# Editing an antibody Fv against ATP synthase subunit delta

The target is ATP synthase subunit delta from a marine sediment metagenome.

Target sequence (residues written without a prefix): MEKQKIIEDVFDKALEIILKLNVKEYHNFIKKLILDNIEIGDETIFIGSSDQRKISESFIEDINKELKSKGEKGVLKLSVSYLPIKGGVVIGYGKIRKNISLELLLKNVREESEMQISKDLFN

Starting Fv (heavy chain H: and light chain L:, each numbered sequentially): VH: DVQLQESGPGLVKPSQSLSLTCTVTGYSITNMKRWNWIRQFPGNELEWMGYITRFGRTVYNPSLKSRISITRDTSKNQFFLQLNPVTTEDTATYYCARLPIYDSDKGYWGQGTLVTVSA VL: DIKMTQSPSLMSASPGEKVTMTCSASSSIYAVYWYQQKPRSSPKPWIYLTSKLTSGVPARFSGSGSGTSYSLTISSMEAEDAATYYCQQNKDGLPTFGAGTKLEIK

Structure prediction before any mutation:
């Protein structure tokens, strides 16, 4: 219980740090998430309401231009509906969705690393 | 070491269905964006047939759209081609492949399997 | 549908000669991908995004072009370069291939 809370606190602080990135840094992070996880180039990008001011249609259109320059379909759309995520994106097409929200990404990294982090902190 | 291996019947009669399996080893098919079927005709012309994505979406060559189906079984790390009906013009060597996309310089092709369509 | 036309369909070169082959698109495309195929083998990725060499491809190979006109160049022919070369475009995620250029050693 004590060990679990300490590990949780470390990852909560990492989330805070990432969410405080300046706009350019956050744009680079989100762009990488989108490019690594889209498959065709016609997907819908979902964000949380907290990112409404940071992530615009023009940001998505810049990604579309880059995809087209590499010969891909570049018609990604930014969803008008927000999802309950603190950061990152969810990528969808029809009923298919891939959650690459920041909190889920950090949760997955934590779970994969938890045995090693536990060893390093507690023996 | 990623390896793709085609398997299926080498002889199919006209008007029947061609069915092929691509078995992928050394890499999960859920980790790469697109898995393709490509064929090479006896005159060496290459034709892209279609792909299935990591999330199970399919994109087909418009010339084949009425006859082609690509599916997958992630538990067996396999994806499949079905072409129905076939004619003698579908005689070709069939490849499953991962093509380069974006900044990727890595492509992988299977060995290919010859499928002959004849009576 | 974008047709890719390769020229010449067949060519020969002596060791040390410069080799250039071309690939033309029926309408403007963004990039070309090149493949090398030897007999009884599957095509191998060779050049991607028009000019970038796949890992392990000798530095004597280069690619260039834009719009509708692209080329593959070998600065100095070697016997191992004898093969058939295919170009491919991927505009809007719908690949099409050229018919190939067969390169032989004299």
């Amino acid at each position: 219980m004590e060990k679990q809370k300490i590990i949780e606190d470390v990852f909560d602080k990492a989330l805070e740090i990432i969410l405080k990135l300046n706009v350019k840094e956050y744009h680079n992070f989100i762009k990488k998430l989108i490019l690594d996880n889209i498959e065709i180039g016609d997907e819908t990008i979902f964000i949380g309401s907290s990112d409404q001011r940071k992530i615009s249609e023009s940001f998505i259109e810049d990604i579309n231009k880059e995809l087209k320059s590499k010969g891909e379909k570049g018609v990604l759309k930014l969803s008008v509906s927000y999802l309950p995520i603190k950061g990152g994106v969810v990528i969808g097409y029809g009923k298919i969705r891939k959650n690459i929200s920041l909190e889920l990404l950090l949760k997955n990294v934590r779970e994969e690393s938890e045995m090693q982090i536990s060893k390093d902190l507690f023996n | 070491d990623v390896q793709l291996q085609e398997s299926g019947p080498g002889l199919v009669k006209p008007s029947q269905s061609l069915s092929l399996t691509c078995t992928v080893t050394g890499y999960s098919i859920t980790n790469m964006k697109r898995w393709n079927w490509i064929r090479q005709f006896p005159g060496n012309e290459l034709e892209w047939m279609g792909y299935i994505t990591r999330f199970g979406r399919t994109v087909y060559n418009p010339s084949l759209k009425s006859r082609i189906s690509i599916t997958r079984d992630t538990s067996k790390n396999q994806f499949f081609l079905q072409l129905n009906p076939v004619t003698t013009e579908d005689t070709a060597t069939y490849y499953c492949a991962r093509l380069p996309i974006y900044d990727s310089d890595k492509g992988y092709w299977g060995q290919g399997t010859l499928v002959t369509v004849s009576a | 549908d974008i047709k890719m036309t390769q020229s010449p369909s067949l060519m020969s070169a002596s060791p040390g000669e410069k080799v250039t082959m071309t690939c033309s698109a029926s309408s403007s495309i963004y990039a070309v991908y090149w493949y090398q195929q030897k007999p009884r083998s599957s095509p191998k990725p060779w050049i991607y995004l028009t000019s970038k060499l796949t890992s392990g491809v000798p530095a004597r190979f280069s690619g260039s072009g834009s719009g509708t006109s692209y080329s593959l160049t070998i600065s100095s022919m070697e016997a191992e370069d004898a093969a058939t070369y295919y170009c491919q475009q991927n505009k809007d995620g719908l690949p099409t291939f050229g018919a190939g250029t067969k390169l032989e050693i004299k």

Nothing here was measured: every structure and every effect on binding is a computed prediction.

## H:F55T

H:F55, in CDR-H2, rests against E39 in a target loop and the strand residues I96 and K98, while its backbone hydrogen-bonds to E39. How does H:F55T alter the way the binder recognises the target?

Predicted recognition improves, and this design becomes the incumbent, the best so far. Threonine gives up I96 and K98 but keeps the E39 contacts and adds a side-chain hydrogen bond, although H:R54 loses its backbone bond to E39. A compact, branched side chain may fit here better than a large ring.

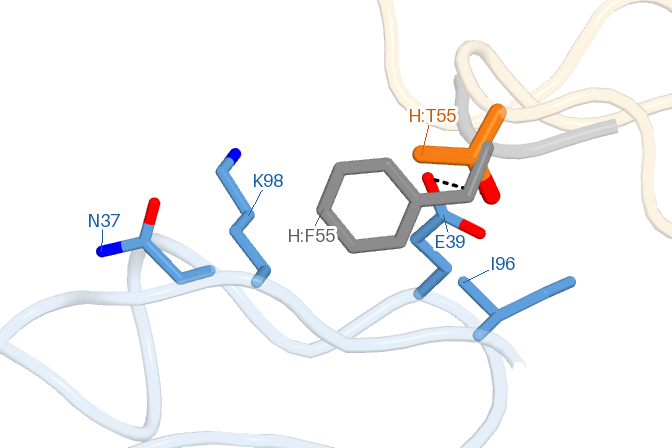
H:F55T near N37, E39, I96 and K98, with the old side chain gray, the new one orange and target residues blue. Each close-up shows one of several predicted models, with close polar atoms joined by dashes; the text follows the consensus of the predictions, so the two can differ.

## L:Y30K and L:N90T

L:Y30, in CDR-L1, lies against the helix residues K68 and S69. L:N90, in CDR-L3, hydrogen-bonds to E72 in the following loop. Will L:Y30K and L:N90T let the binder engage the target more strongly?

Yes, engagement is predicted to be stronger, and both edits join the incumbent. The lysine touches only S69, and the threonine sits against G71 instead of bonding to E72. These contacts do not explain the gain, and neither edit can be credited alone.

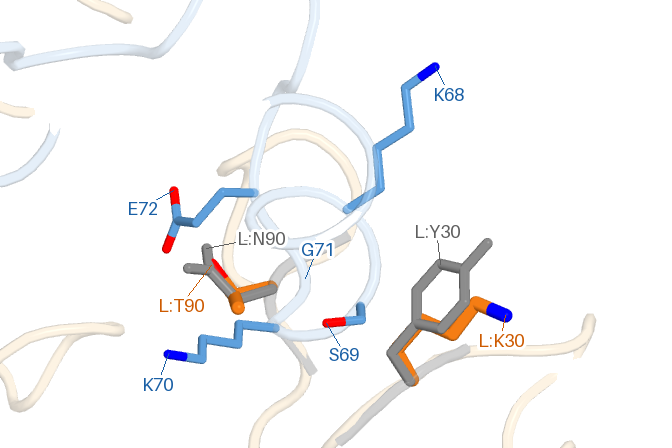
L:Y30K and L:N90T near K68, S69, K70, G71 and E72.

## H:R57V

H:R57, in CDR-H2, lies along I40, Y93 and I96 and forms salt bridges with D42 and E43. What does H:R57V do to the binder's affinity for the target?

It lowers predicted affinity sharply. Valine still touches I40 and Y93 but loses I96 and the salt bridges. H:T53 and H:V59 also come away from I40, and L:G93 loses its bond to G71. The acidic loop probably needs a long, positively charged partner.

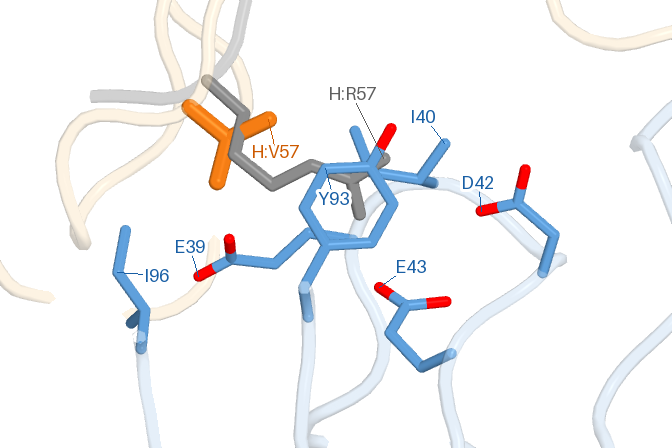
H:R57V near E39, I40, D42, E43, Y93 and I96.

## H:R57I

The incumbent retains H:R57, with its salt bridges and its contacts to I40, Y93 and I96. Were the binder to carry H:R57I, how would it fare against the target?

Likely far worse than the incumbent. Isoleucine reaches the same hydrophobic residues as arginine but cannot pair with D42 or E43. H:T53 and H:V59 again leave I40, and a new salt bridge from H:D103 to K70 does not compensate. Restoring the packing is not enough, which points to the charge as important.

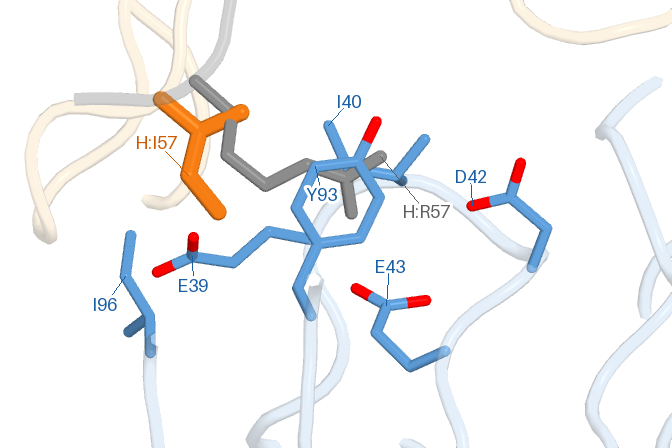
H:R57I near E39, I40, D42, E43, Y93 and I96.

## H:V59L and H:Y102G

H:V59, in CDR-H2, touches I40, while H:Y102, in CDR-H3, covers L67, K70 and E72. Would H:V59L with H:Y102G leave the binder binding any differently from the incumbent?

Yes, it is predicted to bind more weakly. Leucine finds no stable contact, and glycine only grazes K70 and E72. H:D103 and L:Y33 pick up bonds to K70, but L:D92 and L:G93 lose theirs to G71. Lost packing at either edited site could be responsible.

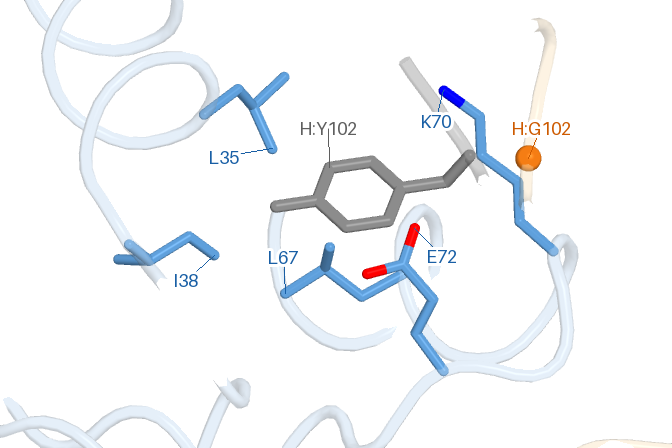
H:Y102G near L35, I38, L67, K70 and E72.

## L:G93I

L:G93, in CDR-L3, makes a backbone-to-backbone hydrogen bond with the target's G71. Would you expect L:G93I to help this binder engage the target?

No, it should hinder engagement severely, and the binder can no longer be placed reliably on the target. Glycine permits close approaches and backbone angles that other residues resist, so isoleucine may crowd the site or reshape the loop.

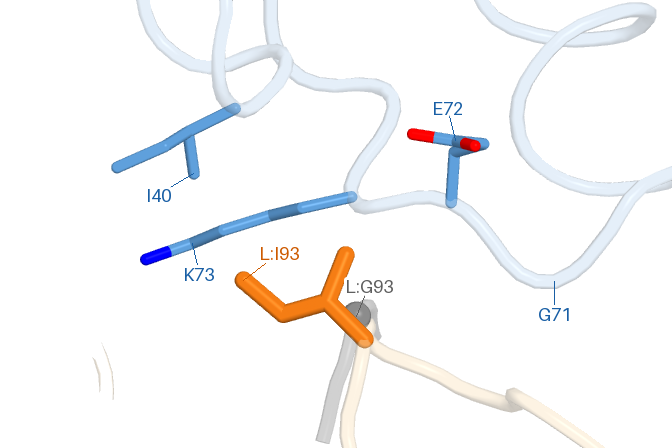
L:G93I near I40, G71, E72 and K73.

## H:K33S

H:K33, in CDR-H1, hydrogen-bonds to the backbone of L35 and I38 and leans on D36 and I38. How does H:K33S alter recognition of the target?

Predicted recognition worsens greatly. Serine makes no lasting contact, H:Y51 leaves I40, and H:R54 loses its bond to D36, although H:M32 now touches that residue. Lysine's amine probably caps exposed carbonyls where the target helix ends, and serine is too short to substitute.

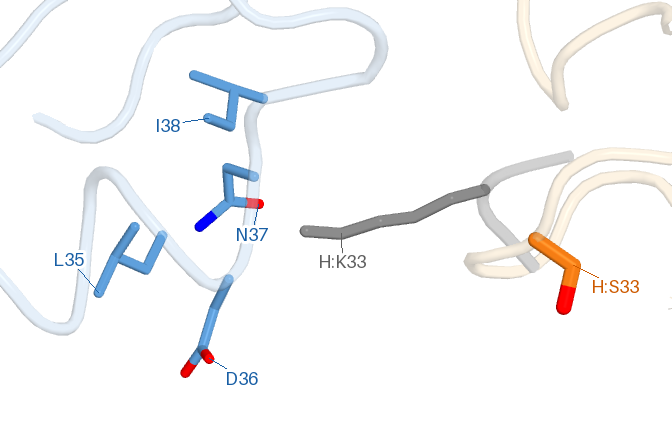
H:K33S near L35, D36, N37 and I38.

## H:R57I and L:G93N

H:R57 pairs with D42 and E43 and lies along I40, Y93 and I96, while L:G93 bonds to the G71 backbone. Will H:R57I with L:G93N let the binder engage the target more strongly?

No, predicted engagement is far weaker, and no dependable binding arrangement emerges. H:R57I alone was very damaging but still gave a defined complex. The further disruption suggests that asparagine, too, is a poor substitute for this glycine.

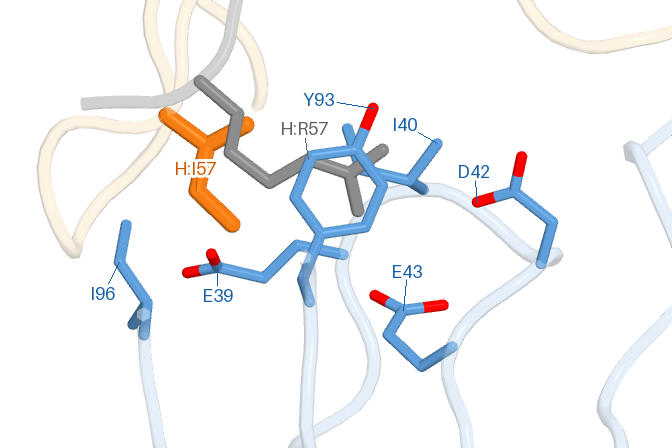
H:R57I near E39, I40, D42, E43, Y93 and I96.

## H:R54H and H:Y102S

H:R54, in CDR-H2, bonds to the D36 backbone and forms a salt bridge with E39, but sits near the similarly charged K98. H:Y102 covers L67, K70 and E72. What do H:R54H and H:Y102S do to affinity?

They lower predicted affinity steeply. Histidine touches E39 and hydrogen-bonds to K98, but the salt bridge and the D36 bond disappear. Serine just brushes K70. Any relief from charge repulsion seems outweighed by these losses, though each edit's share is unknown.

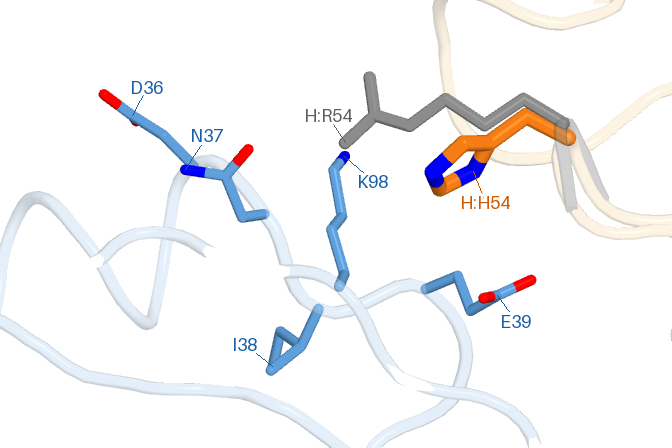
H:R54H near D36, N37, I38, E39 and K98.

## H:T55F and L:K30Y

H:T55 touches E39 and bonds to it through both backbone and side chain, while L:K30 touches S69. Were the binder to carry H:T55F and L:K30Y, the starting residues, how would it fare?

Likely much worse than the incumbent. The rings regain K98 and K68 respectively, but the threonine's side-chain bond goes, H:K33 loses its bond to I38, and H:Y51 leaves I40. The added bulk may unsettle neighbouring contacts. This agrees with the earlier gain from H:F55T but does not isolate the role of L:K30.

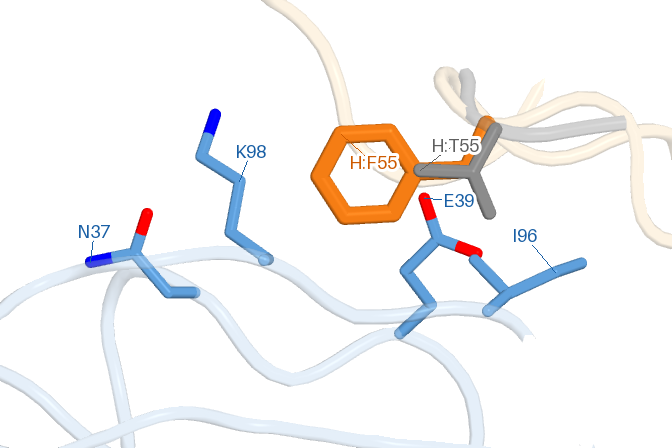
H:T55F near N37, E39, I96 and K98.

## H:Y51H

H:Y51, in CDR-H2, rests against I40. Would H:Y51H leave the binder binding any differently from the incumbent?

Yes, more weakly, according to the prediction. Histidine keeps no consistent contact with the target. Its smaller, more polar ring is probably a poorer cover for the hydrophobic I40.

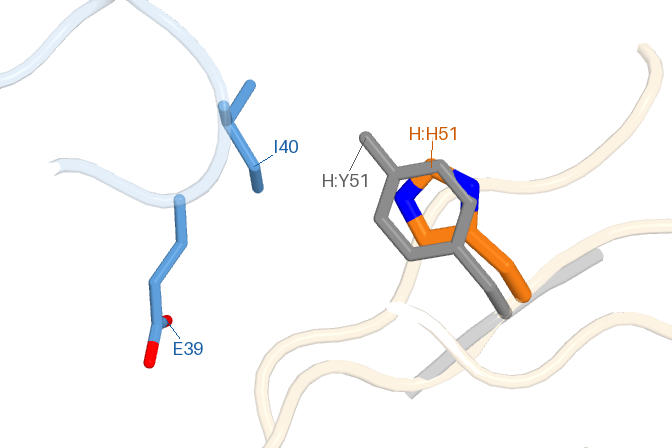
H:Y51H near E39 and I40.

## H:Y102N and L:D92E

H:Y102 lies over L67, K70 and E72, and L:D92, in CDR-L3, bonds backbone to backbone with G71. Would you expect H:Y102N with L:D92E to help engagement?

No, the pair should hinder it badly, and the modelled complex is too uncertain to read contacts from. Every replacement of H:Y102 has come with a setback, which suggests the ring matters. Each also came with another edit, however, so L:D92E may share the blame here.

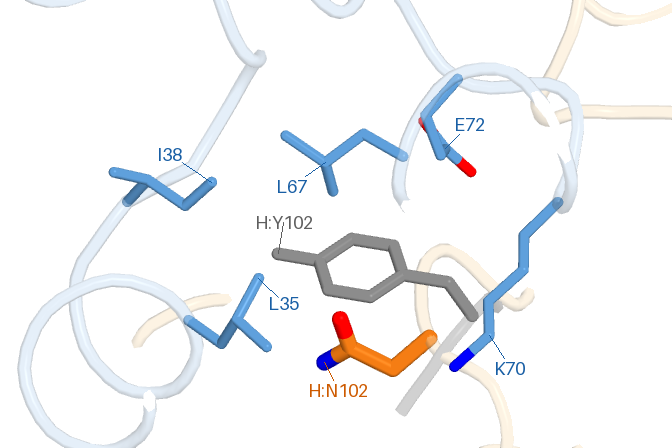
H:Y102N, with the variant laid onto the earlier design's pose, near L35, I38, L67, K70 and E72.

## L:A31V

L:A31, in CDR-L1, has no regular contact with the target. How does L:A31V alter recognition?

Predicted recognition improves, and the edit enters the incumbent. Valine reaches K70, with no contacts lost elsewhere. Its extra methyl groups probably fill a small gap beside the hydrocarbon stretch of that lysine.

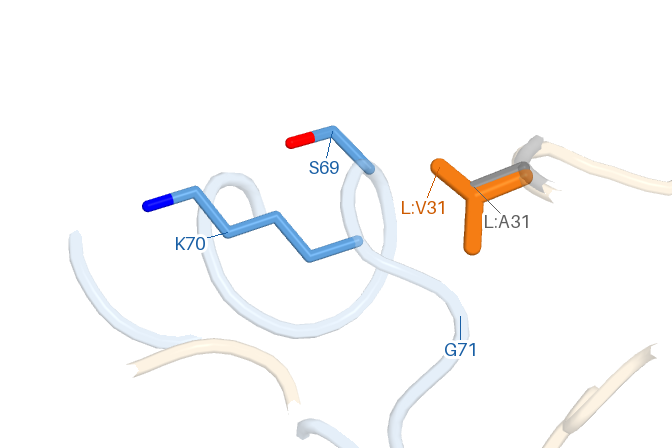
L:A31V near S69, K70 and G71.

## H:P100R

H:P100, in CDR-H3, makes no sustained contact with the target. Will H:P100R let the binder engage more strongly?

No, predicted engagement is weaker. Arginine finds no partner on the target either. H:R34 gains a bond to the I40 backbone, but H:K33, H:R54 and H:R57 lose packing against D36, E39 and I96 respectively. The effect looks indirect, perhaps because proline holds the loop in shape.

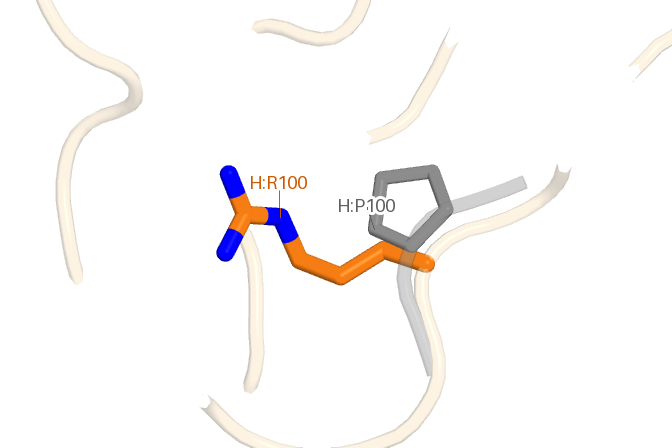
H:P100R, with no target residue close enough to be drawn.

## H:W35L and L:K52N

Neither H:W35, in CDR-H1, nor L:K52, in CDR-L2, touches the target consistently. What do H:W35L and L:K52N do to affinity?

Nothing meaningful: predicted affinity holds steady, and the incumbent stays. The new residues also remain out of contact, and H:K33 merely loses its packing against D36. Both positions probably contribute little directly to the interface.

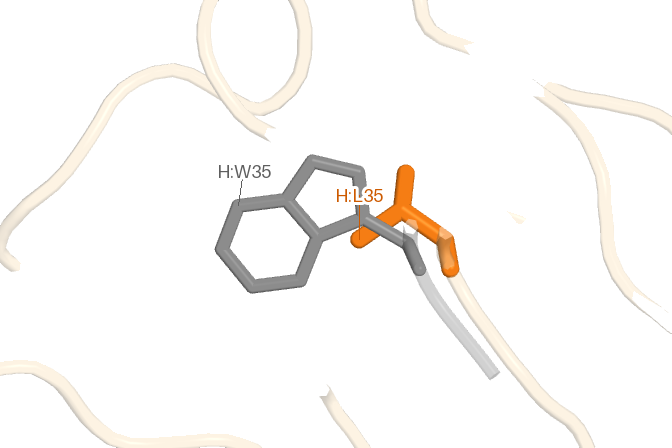
H:W35L, with no target residue close enough to be drawn.

## H:T55I and L:K52N

H:T55 touches and hydrogen-bonds to E39, while L:K52 stays clear of the target. Were the binder to carry H:T55I and L:K52N, how would it fare?

Likely on par with the incumbent, which is kept. Isoleucine still touches E39, but the hydrogen bonds from this position and from H:T53 vanish. The asparagine makes no contact. Unless the edits offset each other, threonine's advantage over phenylalanine probably owes more to its branched shape and modest size than to its hydroxyl.

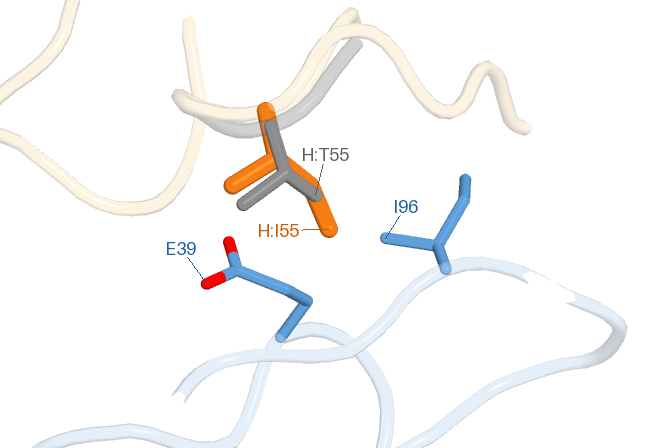
H:T55I near E39 and I96.

## The overall best design

The best design carries H:F55T, L:Y30K, L:N90T and L:A31V. It is predicted to bind far better than the starting Fv, with a confidently modelled interface.

Its sequence: VH: DVQLQESGPGLVKPSQSLSLTCTVTGYSITNMKRWNWIRQFPGNELEWMGYITRTGRTVYNPSLKSRISITRDTSKNQFFLQLNPVTTEDTATYYCARLPIYDSDKGYWGQGTLVTVSA VL: DIKMTQSPSLMSASPGEKVTMTCSASSSIKVVYWYQQKPRSSPKPWIYLTSKLTSGVPARFSGSGSGTSYSLTISSMEAEDAATYYCQQTKDGLPTFGAGTKLEIK

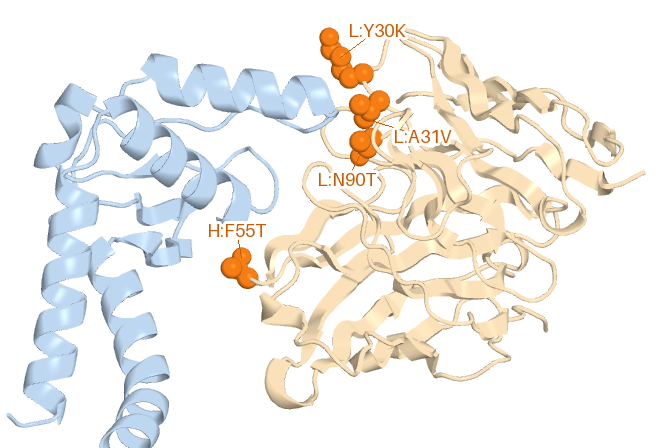
The whole final complex, with the target pale blue, the binder pale orange and side chains that differ from the start shown as orange spheres.

## What this target wants from a binder

Along the target stretch from L35 to E43, the predictions favor long, positive side chains: H:K33 reaching the backbone at the helix end, and H:R57 pairing with D42 and E43. H:R34 and H:R54 also bond to this stretch, though neither was tested alone. I40 is best covered by hydrophobic surface, including the H:Y51 ring. Beside E39, the position of H:T55 favors a compact, branched residue, with threonine and isoleucine apparently comparable.

From L67 to E72, the predictions favor L:G93 for a close backbone approach to G71, the small hydrophobic L:V31 against K70 and, less certainly, the broad ring of H:Y102. L:K30 and L:T90 are favored as a pair.

They argue against trading H:K33 or H:R57 for shorter, neutral residues, adding a side chain at L:G93, shrinking the aromatic contacts, or restoring phenylalanine beside E39. H:P100 is also worth keeping, since a residue that does not touch the target may still support those that do.